Side-chain changes in a nanobody against a Gaiavirus minor tail protein

The target, Gaiavirus minor tail protein or a domain of it: MRTRTLEVIAPITPDMEVDVLRWLNRESFEIMAEDRGLMVIDYIETELDPKTISRESRELMPDARWVEFKVVCKYQPEIEELLNQHLGRQDD

The starting nanobody, numbered sequentially rather than by an antibody scheme: QVQLVESGGGLVQAGGSLRLSCTASGYNVDINLMAWYRQAPGKERELVAAIDSGEHTDYADSVKGRFTISRDNTKNTVSLQMDSLKPEDTAVYYCNAQVLNRKYFIFLRFWGQGTQVTVSS

Here is the predicted structure of the unmutated complex.
Amino acid sequence: MRTRTLEVIAPITPDMEVDVLRWLNRESFEIMAEDRGLMVIDYIETELDPKTISRESRELMPDARWVEFKVVCKYQPEIEELLNQHLGRQDD
Amino acid sequence: QVQLVESGGGLVQAGGSLRLSCTASGYNVDINLMAWYRQAPGKERELVAAIDSGEHTDYADSVKGRFTISRDNTKNTVSLQMDSLKPEDTAVYYCNAQVLNRKYFIFLRFWGQGTQVTVSS
Repeated sequence: MRTRTLEVIAPITPDMEVDVLRWLNRESFEIMAEDRGLMVIDYIETELDPKTISRESRELMPDARWVEFKVVCKYQPEIEELLNQHLGRQDD
Repeated sequence: QVQLVESGGGLVQAGGSLRLSCTASGYNVDINLMAWYRQAPGKERELVAAIDSGEHTDYADSVKGRFTISRDNTKNTVSLQMDSLKPEDTAVYYCNAQVLNRKYFIFLRFWGQGTQVTVSS
């Protein structure tokens, strides 16, 4: 078994918080991961320092808090090549 | 696929200089921000410098005036010029990129493997 961490950053404004967290949560990531042969073993939400967000993005959404979702996954070694080929394209 | 390749680490005496380089590979990748982080043994990974697509820069207070981040958008390359190096700069330096997904308006973070910088007194 190998381990990989998916790190997703999303803006969360007060008026959209319920809607964003309905699809950005541990259960949702577990469903998406399972479809790709990954097992979620840890899940961490962290609010980010504004210095780590581009100025353009902060100006576009000035009332957002910026949250990183770290999703730690285990997977079988034989899918490593497939994950590497699709990760940049399949994360849209 | 987004991949980050770092170079330029090494051993240097205090007062010396190093230049780190990191290239992000991938066509049609919207790289919103590139950054350098570092992690010394027993410490948390910390931001060193960041530069966004509009070339706005941010620096940790401990490196201001000594380190300079720059970006070549045509090659998706970020560089960190490190001058007046001190033993406390010793760490593994990690390249970081934040890639915008325009469909969902989220960012994916990608990390390099890290390059060791060791500053001897």

The binder's CDR3 pairs with a target strand at Glu7 and Ile9, while CDR1 and CDR2 meet target residues Lys51 to Arg55. The target's C-terminal tail lies alongside. All structures and outcomes here are computed predictions, untested by experiment. Each mutant is built on and compared with the reference, the best design so far. Changes always refer to the binder, and the partners they touch belong to the target.

1. N101Y changes a CDR3 asparagine that grazes target Asp91 and Asp92. Its predicted effect on binding is an impairment. The tyrosine hydrogen-bonds to the Gly88 backbone and lies along the tail, while binder Trp111 loses its packing against Glu7. The contacts do not clearly explain the result.

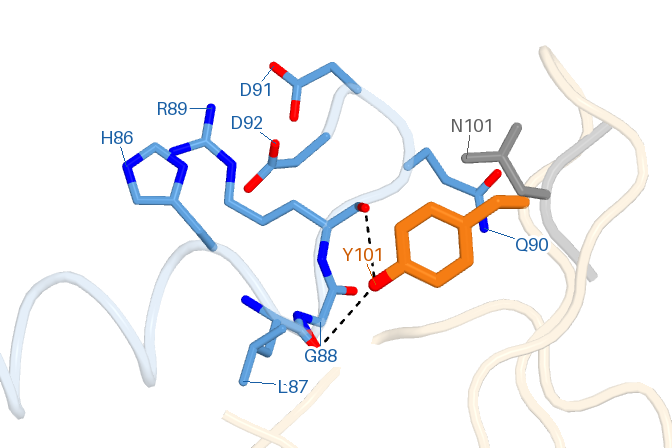
N101Y beside target His86 to Asp92, with the old side chain gray, the new one orange and target residues blue. Only one of the repeated predictions is pictured each time, with dashes for its possible hydrogen bonds; the text follows the consensus of the predictions, so the two can differ.

2. L108V shortens a CDR3 leucine that rests on target Val8. Carrying it, the binder is about unchanged in predicted binding, and the reference stays. Valine only brushes Leu6 and Glu7, suggesting that the leucine's contact is dispensable.

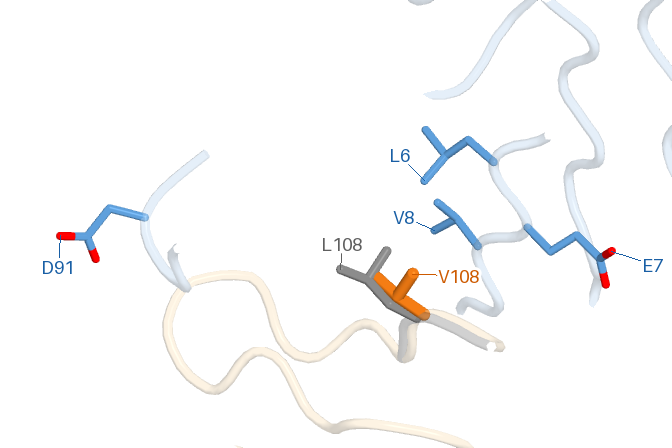
L108V with target Leu6, Glu7 and Val8.

3. L33T and L108V combine that shortening near Val8 with a change to a CDR1 leucine touching target Ile53 and Ser54. Predicted affinity falls sharply, and no reliable bound arrangement emerges. Since L108V alone is tolerated, the likely cause is the loss of binder Leu33's packing, alone or in combination.

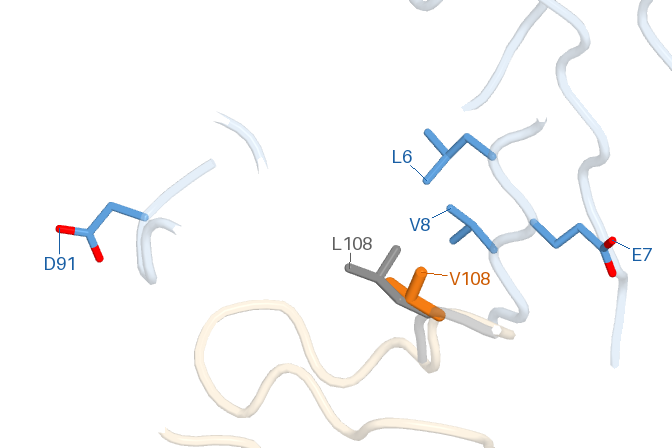
L108V in the double mutant, with target Leu6, Glu7 and Val8.

4. F107A and R109Y alter the strand-pairing residues of CDR3. Phe107 covers target Ile9 and Trp66, while Arg109 contacts Glu7 and Ile9 and forms a salt bridge with Glu68. This mutant is modelled as a far weaker binder and cannot be placed with confidence. Lost aromatic packing, lost charge or both could be responsible.

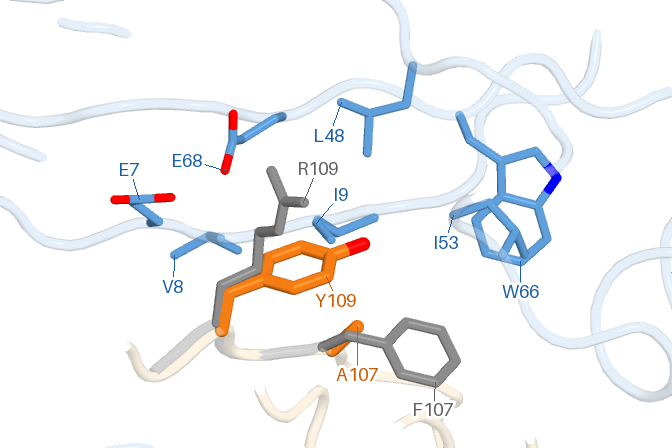
F107A and R109Y, laid onto the earlier pose, with target Glu7, Ile9, Trp66 and Glu68.

5. Q98D and I106W both lie in CDR3. Gln98 touches target Ile9 and bonds to the Thr52 backbone, and Ile106 sits on Val8 and Ala10. The prediction is an improvement, and both changes enter the reference. Tryptophan additionally reaches Leu24, Phe29 and Met32, whereas aspartate makes little contact. Tail contacts grow, though binder Arg109 loses its salt bridge. Filling a hydrophobic pocket plausibly helps, but neither change is tested alone.

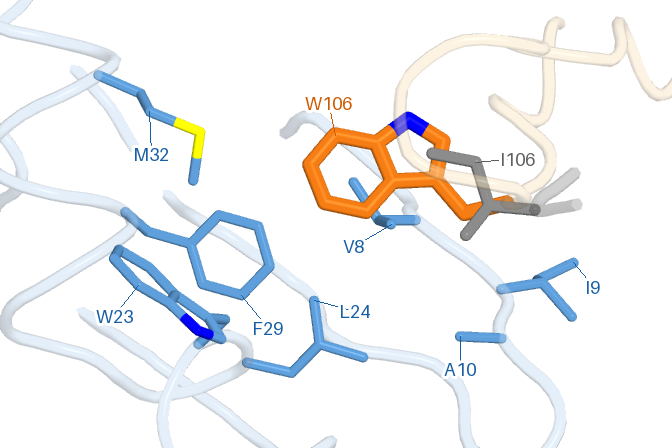
I106W with target Val8, Ala10, Leu24, Phe29 and Met32.

6. N28I in CDR1 and R102Q in CDR3 replace residues whose backbones bond to target Gln90. With them, the binder is greatly impaired in predicted binding. Gln102 still makes a backbone bond, but binder Ile28 and Leu100 lose theirs. A loosened hold on the tail may explain the cost.

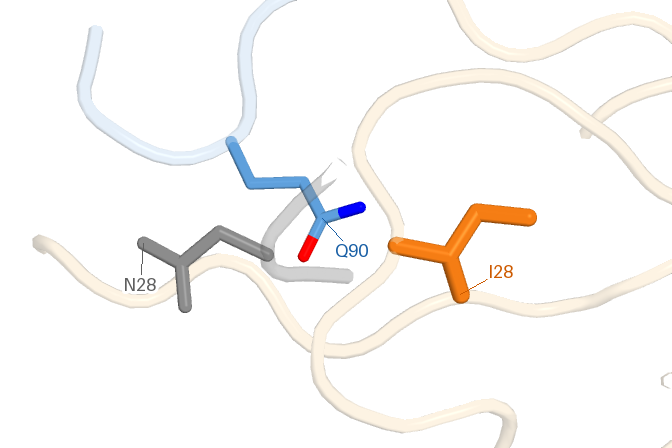
N28I near target Gln90, with the old binder laid onto the new pose.

7. N32D puts a charge on a CDR1 residue that hydrogen-bonds to target Ser54. Computed affinity rises greatly, and this mutant becomes the reference. The bond persists, and binder Tyr104 and Trp106 gain contact with target Trp23. A carboxylate may accept the serine's hydrogen bond more strongly than an amide does.

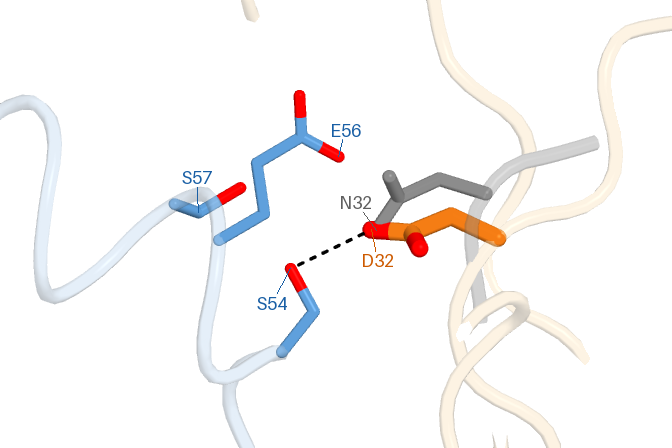
N32D with target Ser54, Glu56 and Ser57.

8. D58I changes a CDR2 aspartate that touches target Lys51 and pairs with Arg58, and Y104E changes a CDR3 tyrosine lying on Trp23 and Met32. The mutant is predicted to be much weaker than the reference. Isoleucine keeps only the Lys51 contact, and glutamate finds no stable partner. Losing either the salt bridge or the ring could account for this.

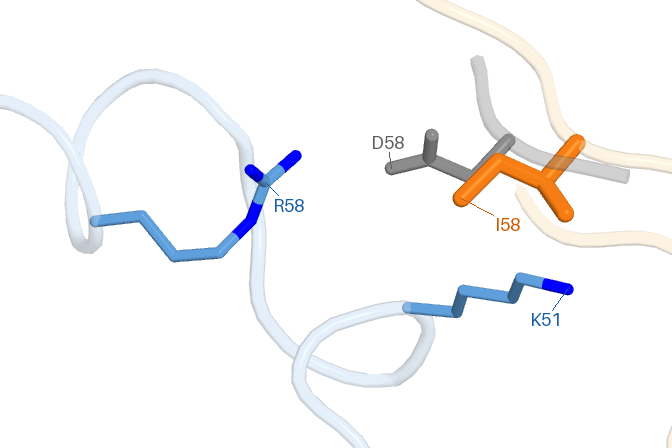
D58I with target Lys51 and Arg58.

9. H56W enlarges a CDR2 residue on target Arg55, and F110L shrinks a CDR3 residue on Leu87 and Gly88. The expected effect is an impairment. Tryptophan adds contact with Ser54, but binder Asp52 loses its hold there, and leucine scarcely reaches Leu87. Crowding in CDR2 and thinner tail packing are both plausible causes.

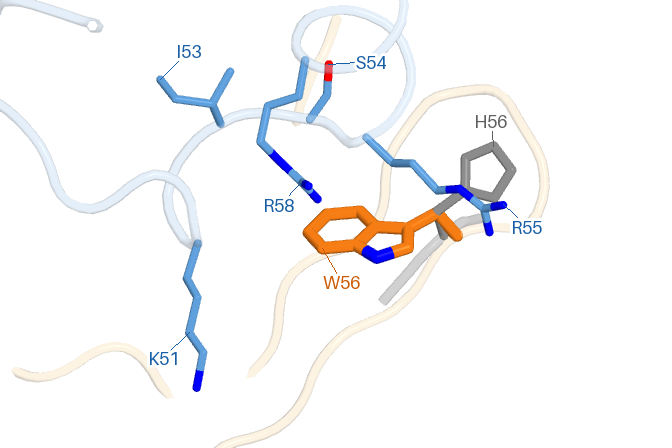
H56W with target Ser54 and Arg55.

10. N28T changes the CDR1 backbone partner of target Gln90, and D52N neutralizes a CDR2 aspartate that touches Ser54 and bonds to the Arg55 backbone. Carrying both, the binder is severely impaired in modelled binding. Thr28 has no lasting contact, and Asn52 only skims Ser54 and Glu56. Either missing hydrogen bond might matter.

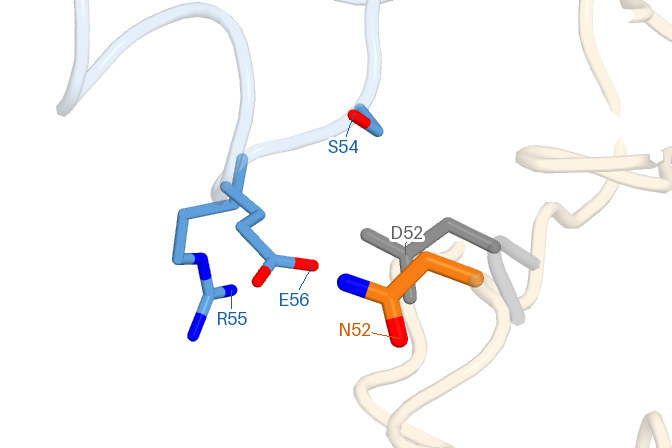
D52N with target Ser54, Arg55 and Glu56.

11. W106V and R109W change CDR3's pocket-filling tryptophan and the arginine that contacts target Glu7, Ile9 and now the Thr52 backbone. Predicted affinity drops steeply. With no trustworthy bound structure, we can only suspect an underfilled pocket, too much bulk beside the strand, or both.

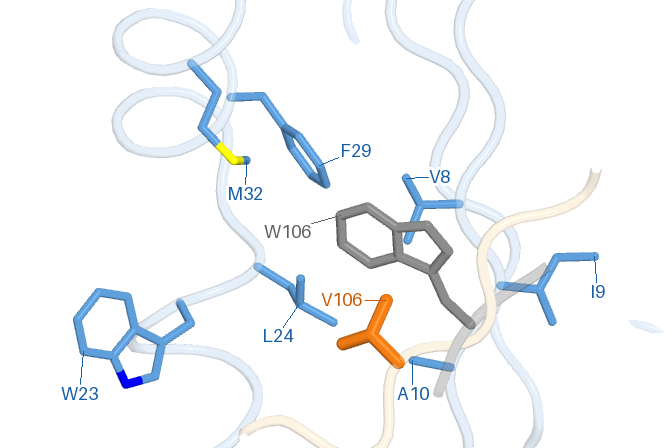
W106V with target Val8, Ala10, Trp23, Leu24, Phe29 and Met32.

12. R109P changes only that arginine, whose backbone pairs with target Glu7. The result is a far weaker predicted binder. Proline still touches Glu7 and Ile9, but the hydrogen bonds to Glu7 and Thr52 disappear. It has neither a backbone NH nor a charged side chain, and either lack could contribute.

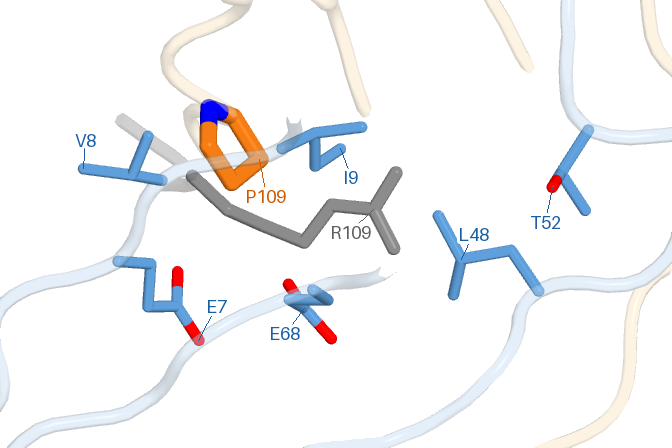
R109P with target Glu7, Ile9, Thr52 and Glu68.

13. D52T and Y59D lie in CDR2, where Asp52 meets target Ser54 and Arg55 and the Tyr59 backbone bonds to Lys51. The prediction is a large impairment. Threonine bonds to Glu56 instead of Arg55, Asp59 makes no consistent contact, and binder Asp32 loses its bond to Ser54. The new contacts apparently cannot replace the old network.

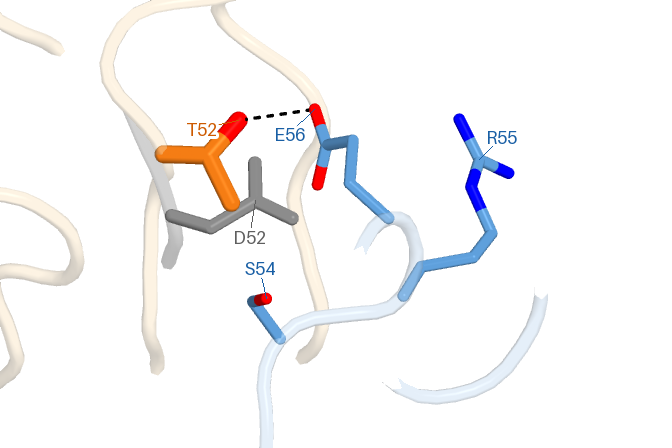
D52T with target Ser54, Arg55 and Glu56.

14. D58L changes the CDR2 partner of target Lys51 and Arg58, and F105V changes a CDR3 ring set against Pro11, Leu60 and Met61. With this pair, computed binding is greatly impaired. Leucine touches Lys51 but cannot form the salt bridge, and valine hardly reaches Pro11 and Met61. Both losses may contribute.

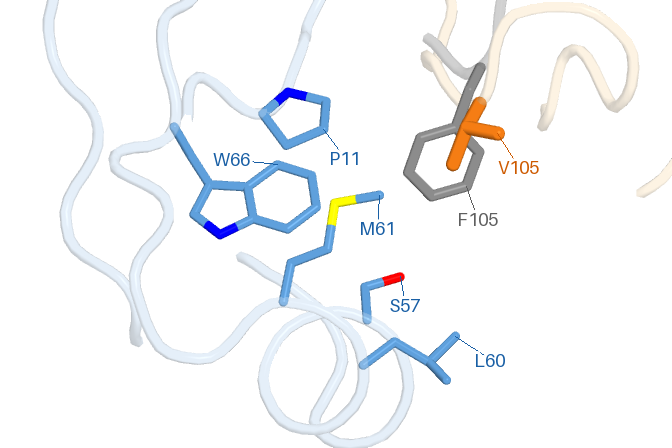
F105V with target Pro11, Leu60 and Met61.

15. Y27W enlarges a CDR1 ring resting on target Arg89. Predicted affinity stays about level, and the reference keeps tyrosine. Tryptophan makes the same contact, so either ring seems adequate.

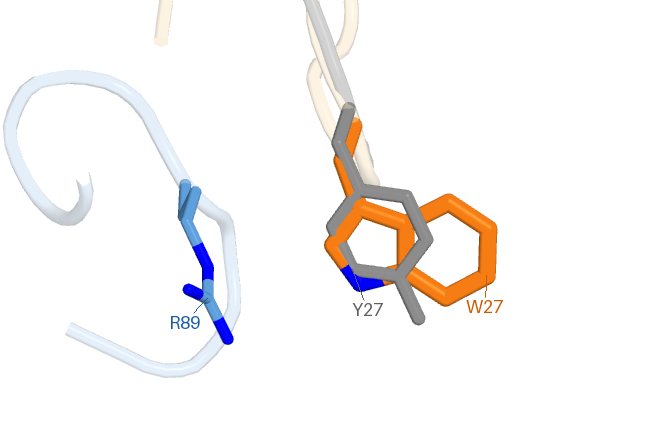
Y27W beside target Arg89.

16. R109Q replaces the CDR3 arginine that contacts target Glu7, Ile9 and Thr52. This mutant is predicted to bind far more weakly. Glutamine preserves the strand pairing and packing but loses the Thr52 bond, and binder Asp32 sits near the like charge of target Glu56. Backbone pairing thus seems insufficient without arginine's reach or positive charge.

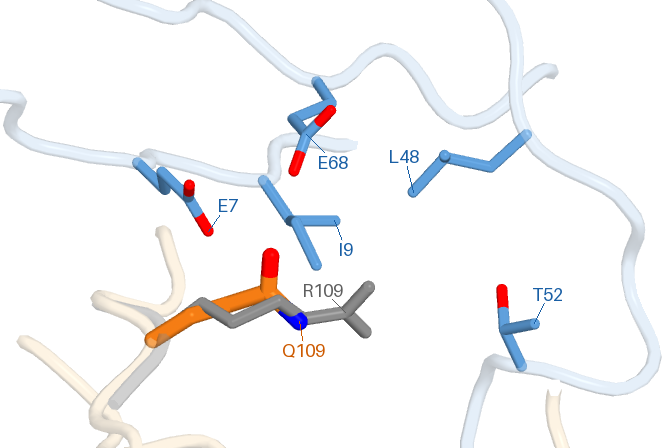
R109Q with target Glu7, Ile9, Thr52 and Glu68.

The best design carries N32D, Q98D and I106W, and is predicted to bind far better than the start: QVQLVESGGGLVQAGGSLRLSCTASGYNVDIDLMAWYRQAPGKERELVAAIDSGEHTDYADSVKGRFTISRDNTKNTVSLQMDSLKPEDTAVYYCNADVLNRKYFWFLRFWGQGTQVTVSS

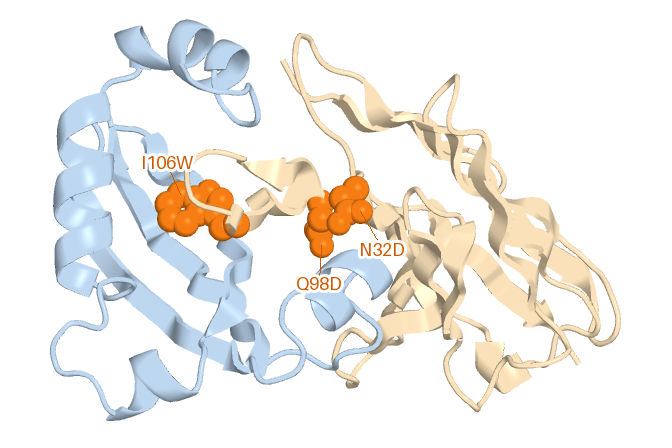
The final complex, with the target pale blue, the binder pale orange and the changed side chains as orange spheres.

Against this target, the predictions favor a CDR3 that pairs with the Glu7 to Ile9 strand and covers the neighboring hydrophobic surface with large rings: binder Tyr104, Phe105, Trp106 and Phe107. The clearest single-position preferences are for binder Arg109 beside that strand and Asp32 facing target Ser54. The predictions also favor keeping binder Leu33 for packing, Asp52 and Asp58 for polar contacts with target Arg55 and Arg58, and binder Asn28 and Phe110 against the tail. Support for these, as for the rings, comes from paired changes.

Binder positions 27 and 108 tolerate the conservative changes tried. The predictions argue against shrinking the CDR3 rings, neutralizing the CDR2 aspartates, replacing Arg109 or assuming that more contact, as with binder Tyr101, means better binding.